The target is a putative ATP-dependent zinc protease domain-containing protein, with this sequence: MATLERIVIGRNTRIDFGKRAAGVPAKIDTGADGSAVWASNIRVDKDGVLKFSLFGEGSPHYNGKIFRRTDYSVAMVKSASGHEIIKYRTHFTIRLGGRKMKVLFGLSDRSNHTYPVLIGRRTLQGKFVVDVGVNEIESPKRLQTANLNKELAKNPHKFYKKYHKPKEEAS

The starting design is a 63-residue minibinder: MEKKYYEAKTKEELVEIMREIIRSLYGQEIHVKNLKEEEDGEELYKIIIETKDEIFILRQIPQ

The two are predicted to dock like this:
Amino acid sequence: MATLERIVIGRNTRIDFGKRAAGVPAKIDTGADGSAVWASNIRVDKDGVLKFSLFGEGSPHYNGKIFRRTDYSVAMVKSASGHEIIKYRTHFTIRLGGRKMKVLFGLSDRSNHTYPVLIGRRTLQGKFVVDVGVNEIESPKRLQTANLNKELAKNPHKFYKKYHKPKEEAS
Amino acid sequence: MEKKYYEAKTKEELVEIMREIIRSLYGQEIHVKNLKEEEDGEELYKIIIETKDEIFILRQIPQ
């Protein structure tokens, strides 16, 4: 069977969301069916229009712009906690591995995840080969931890006083 | 493909019908399209909801 020309990408990479956000860290996840992007304030108001901001507080790419989508996908699903939640998906045009493409993204709060973007099989299929040995991105959480560890190593006593409170004062 | 029709006087009522349809189709992904149409100088709303087997057409009727 002839192999179509496909772009090789790593286990992670940086993607662009047009001029709005360049070099956004993305995890390439062959175990996920669909793609996801960090979004905040995700809702459908009384006007039936999907509204959200791309990314959220703590992201260097967050600017608070409100996106409005009259076309979107929605499903009611069960969360990991067992509660019913509504998931929305909408399209963005991105650049991935040098390739410009329109991708359907699930919108979710990824503020506690290492990667603001996850790229799944529907996006990769027929277009990419993943080299899991290629690691192109230093983790934002690892950078944050390194700064705290550096501060801790410099002066452990001062670090403790700055970040830890007596148990009675901390809830 | 089966089509189902719903009508309401206000956009807010149409959106509530849409929410009920989404809930009734638990676990199914649906596609929602919001449209505006003019009729006799009045702006009327229409929501098209597409599933794998059905199309729901929700339209605002004139007051």

The site centers on an exposed stretch of the target running from T70 to K78, mostly β-strand. The binder's second strand pairs with it through backbone hydrogen bonds, while the binder's first helix lies against target V44, K46, D47, G48, V74 and M76. The loop following that helix reaches target M76, V77, K78, E84 and R89. All structures and outcomes here are computed from predicted complexes, not measured.

The first mutant combines Y26F in the binder's loop with N34T in its second strand, and is predicted to bind far more tightly than the starting design. Y26 rests on target M76, V77 and E84 and hydrogen-bonds to the K78 backbone. F26 gives up that bond but packs against all four residues. T34 keeps the backbone pairing with target T70 and touches G48, shedding the asparagine's other hydrogen bonds, and binder Y45 comes to rest on target D47. Close packing may be worth more here than the lost polar contacts, though neither replacement can claim the gain alone. Both are carried forward in what becomes the current lead.

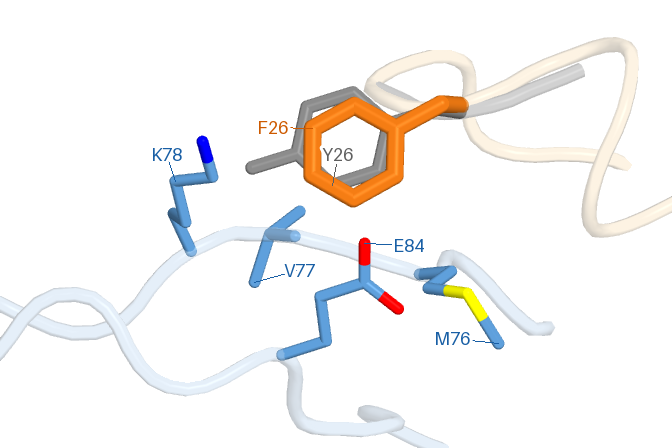
Y26F beside target M76, V77, K78 and E84, with the old side chain in gray, the new one in orange and target residues in blue. In every panel, a dashed line is a polar contact in that particular model; a bond that most other predictions lack is treated as absent in the text.

Computationally, the mutant carrying F26L binds less well than the current lead. Leucine still covers target M76 and V77 but no longer reaches K78 or E84. Hydrophobicity alone seems insufficient when the side chain is too short to span this patch, and F26 stays.

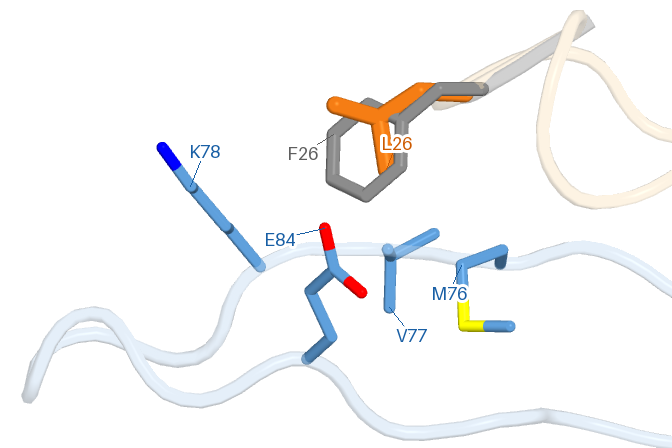
F26L beside target M76, V77, K78 and E84.

As for I30V, in the second strand, predicted binding improves. Both residues pair with the backbone of target V74, but valine, one carbon smaller, loses the side-chain packing against it. The contacts do not explain the gain, although the smaller residue might let the strands settle together more easily. V30 joins the current lead.

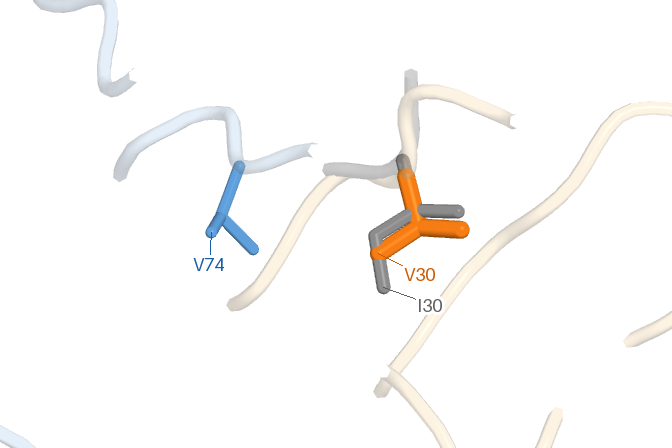
I30V beside target V74.

With R23K applied to the helix, binding is expected to hold steady. Arginine and lysine both lie against target M76, presumably through the aliphatic stems they have in common. The current lead keeps R23.

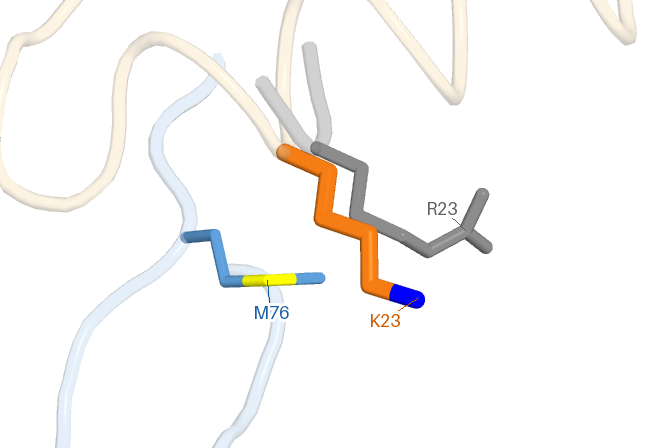
R23K beside target M76.

The next replacement is K33H, in the second strand, and the resulting binder is predicted to be about as tight as the current lead. Either side chain only grazes target T70 and D71, leaving little to win or lose. K33 remains.

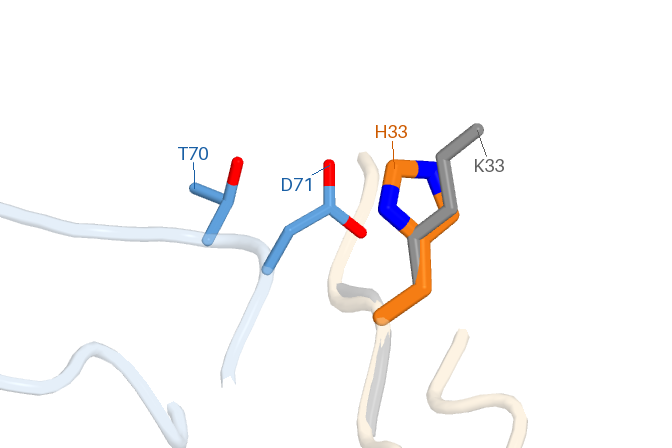
K33H near target T70 and D71.

In the computed comparison, the mutant carrying F26Y and H31N binds more weakly than the current lead. Tyrosine regains its hydrogen bond to the target K78 backbone but loses the packing on that residue. In the second strand, H31 both hydrogen-bonds to and packs against target D71, whereas N31 merely brushes Y72 and S73. A new hydrogen bond from binder E29 to target S73 apparently does not compensate. The loss cannot be assigned to one replacement, and neither is kept.

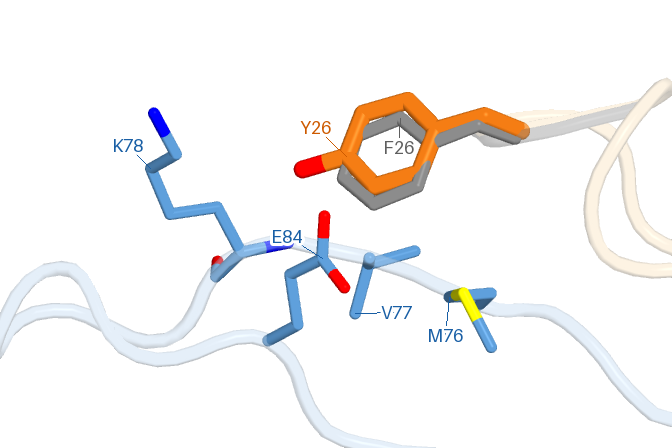
F26Y beside target M76, V77, K78 and E84.

As for E29F with K33Y, the mutant is modelled as binding about as well as before. In the loop, E29 touches target S73 and A75 and forms a salt bridge with R89. F29 trades that bridge for broader packing across S73, V74, A75, K87 and R89. Y33 settles on target D71, and binder V30 adds a backbone hydrogen bond to S73. The new contacts may simply offset the lost charge pair, and the current lead stands.

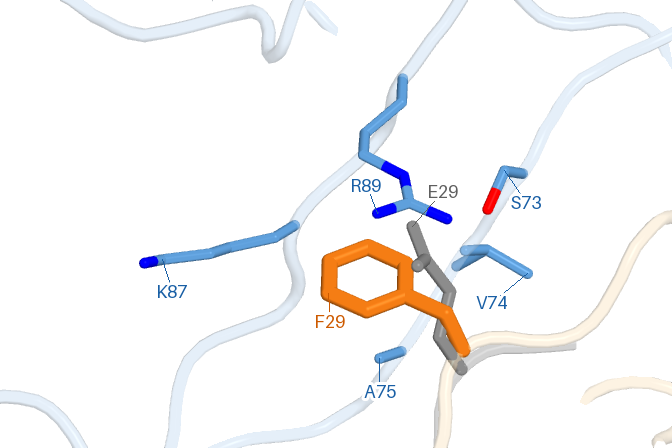
E29F beside target S73, V74, A75, K87 and R89.

With R19F applied to the helix, predicted binding is enhanced. R19 donates a hydrogen bond to the backbone of target V44, while F19 packs against V44 and I86. These two aliphatic residues offer a nonpolar surface that plausibly suits an aromatic ring better than a charged group, which is costly to strip of water. Although binder V15 loses touch with target K46, F19 is carried forward.

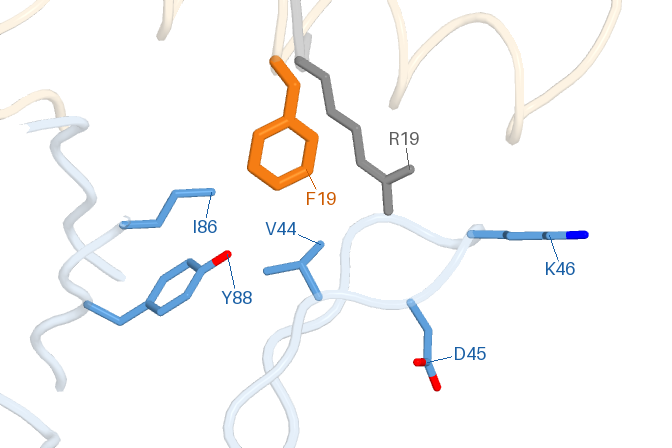
R19F near target V44, D45, K46, I86 and Y88.

The following mutant tests H31K, and its predicted affinity is close to that of the current lead. Lysine gives up the histidine's hydrogen bond and packing with target D71, and only skims Y72 and S73. Elsewhere, binder V15 shifts from target D47 to K46, and binder E29 packs on R89. The D71 contact thus appears dispensable, but H31 is retained.

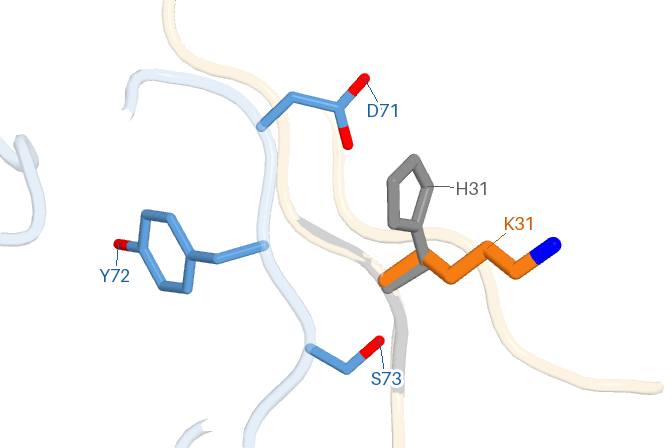
H31K near target D71, Y72 and S73.

Computationally, R23K, now tried with F19 in place, again binds comparably to the current lead. Lysine preserves the contact with target M76, so the ring one helical turn away does not seem to change what this position needs. R23 stays.

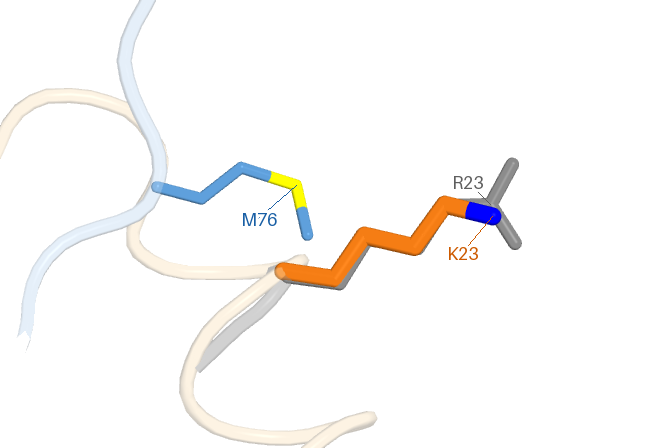
R23K beside target M76.

As for F26P with E29K, both in the loop, the mutant is predicted to bind worse. Proline retains only a glancing contact with target M76, leaving V77, K78 and E84 behind, and it also restricts the backbone. K29 touches target R89 without a salt bridge and brings its positive charge near R122. Binder V30 gains packing on target V74, while V15 leaves D47. Lost coverage and charge repulsion could both contribute, and the pair is discarded.

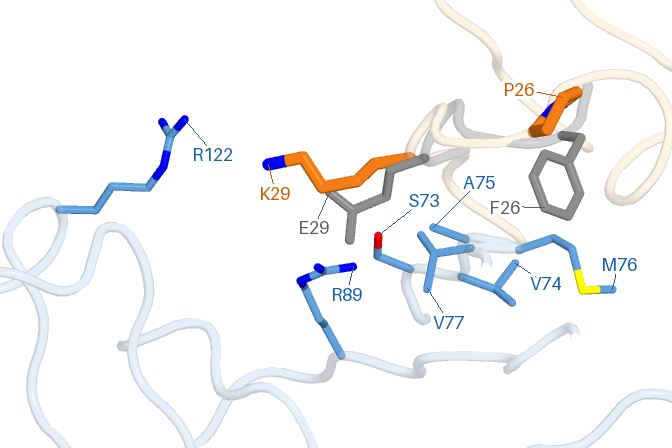
F26P and E29K near target S73, V74, A75, M76, V77, R89 and R122.

With V32I applied to the second strand, binding is expected to be maintained. Isoleucine keeps the backbone pairing and packing with target Y72 and extends to V74. There appears to be room for the extra carbon but no clear reward, so V32 remains.

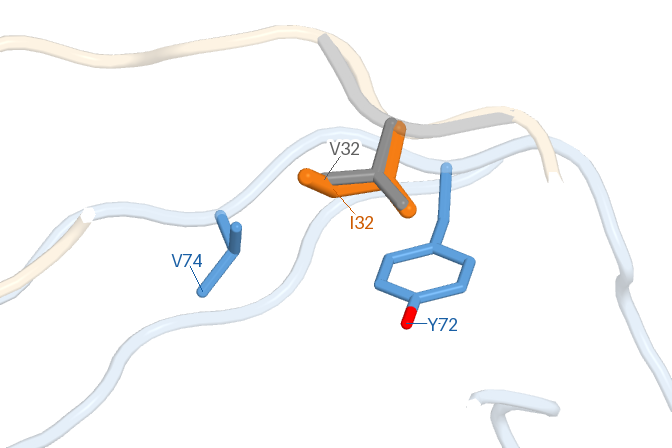
V32I beside target Y72 and V74.

The next replacement, E42Q, lies in the binder's third strand and leaves predicted affinity essentially unchanged. Neither residue makes a lasting contact with the target, which probably explains why removing the charge matters so little. It is not adopted.

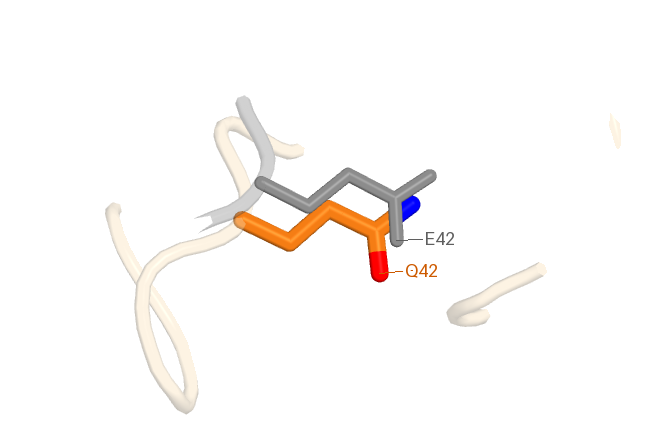
E42Q, with no target residue close enough to be drawn.

In the model, the mutant carrying F26Y and T34L binds on a par with the current lead. Tyrosine again exchanges packing on target K78 for a hydrogen bond to its backbone. L34 preserves the pairing with target T70 and packs on V49 and T70 as well as G48, which binder V15 now also touches. Leucine's extra packing may offset a cost of tyrosine, or both replacements may be nearly neutral. The current lead keeps F26 and T34.

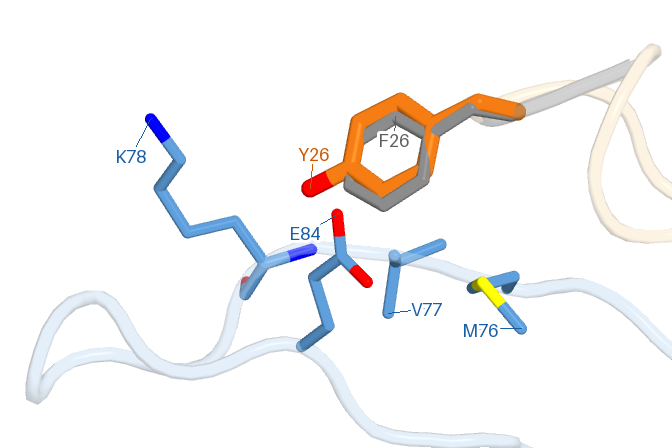
F26Y beside target M76, V77, K78 and E84.

As for Q28F, in the loop, predicted binding ends up much as before. Like glutamine, phenylalanine makes only marginal contact with target V74 and A75. A large hydrophobic group seems to offer little where it has no surface to lie on, and Q28 stays.

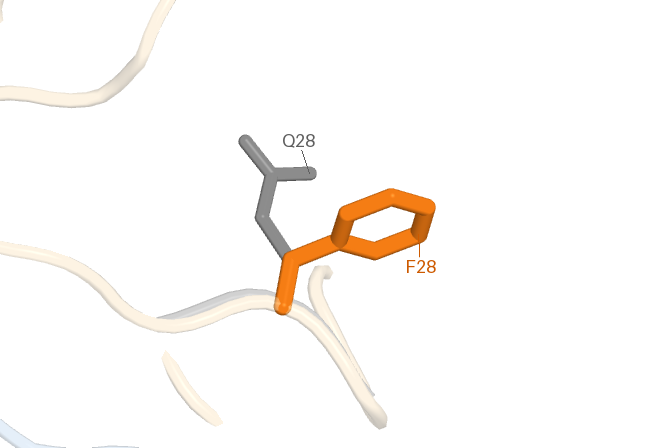
Q28F, with no target residue close enough to be drawn.

With R23K and F26M applied together, computed binding is preserved. K23 still lies on target M76 and now forms a salt bridge with E84. M26 loses K78 but, unlike leucine, reaches E84 as well as M76 and V77. Methionine's length may let it stand in for the ring, perhaps helped by the salt bridge. Neither replacement is kept.

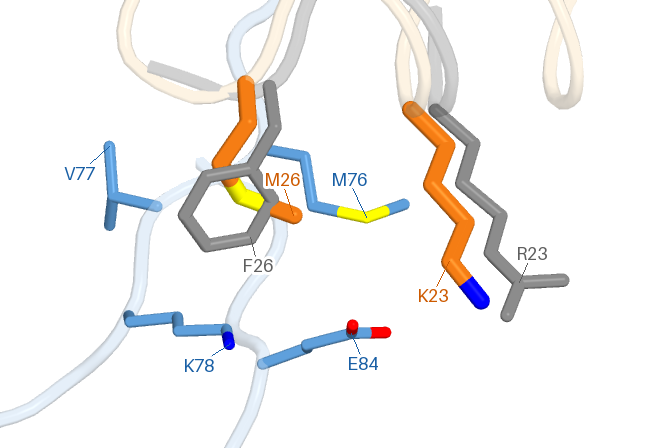
R23K and F26M beside target M76, V77, K78 and E84.

The charge reversal R23E gives a binder predicted to be about as tight as the current lead. Glutamate rests on target M76 just as arginine and lysine do, suggesting that the stem matters more here than the charge at its tip. R23 remains.

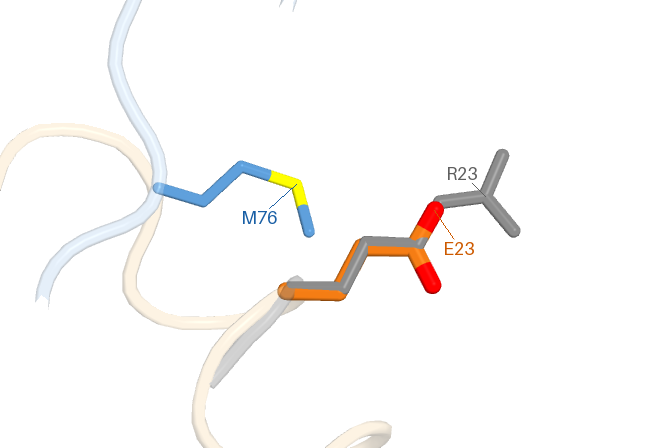
R23E beside target M76.

The best design overall carries R19F, Y26F, I30V and N34T. Its interface is modelled with confidence, and it is predicted to bind far better than the starting design: MEKKYYEAKTKEELVEIMFEIIRSLFGQEVHVKTLKEEEDGEELYKIIIETKDEIFILRQIPQ

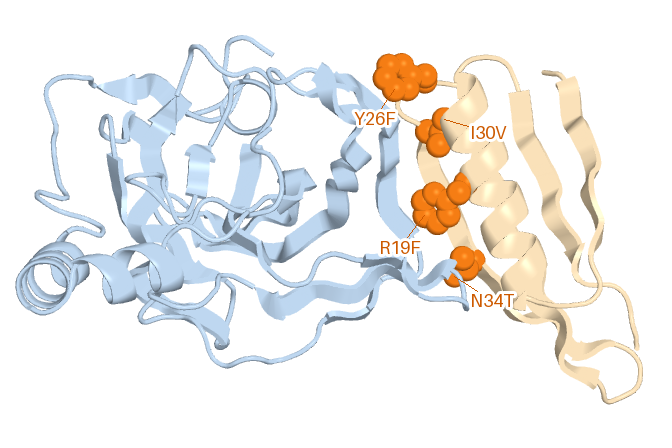
The final complex, with the target in pale blue, the binder in pale orange and the side chains that differ from the start as orange spheres.

For this target, the predictions favor a binder that pairs with the exposed strand and covers the nonpolar surfaces beside it. Binder G27, V30, V32 and T34 supply backbone hydrogen bonds to target M76, V74, Y72 and T70, respectively. Valine is preferred to isoleucine at binder position 30, while either serves at 32. Threonine at 34 belongs to the largest predicted gain, though its own share is unknown.

In the helix, the predictions favor phenylalanine over arginine at position 19, against target V44 and I86, with V15 and I22 providing further packing. Position 26 appears to need a side chain that reaches from target M76 and V77 to E84. Phenylalanine is the best-supported choice, with tyrosine and methionine matching it only alongside another replacement. Binder positions 23, 28, 31, 33 and 42 look more permissive. The choices to avoid are leucine at 26 and two combinations: proline at 26 with lysine at 29, which faces the target's arginines, and tyrosine at 26 with asparagine at 31.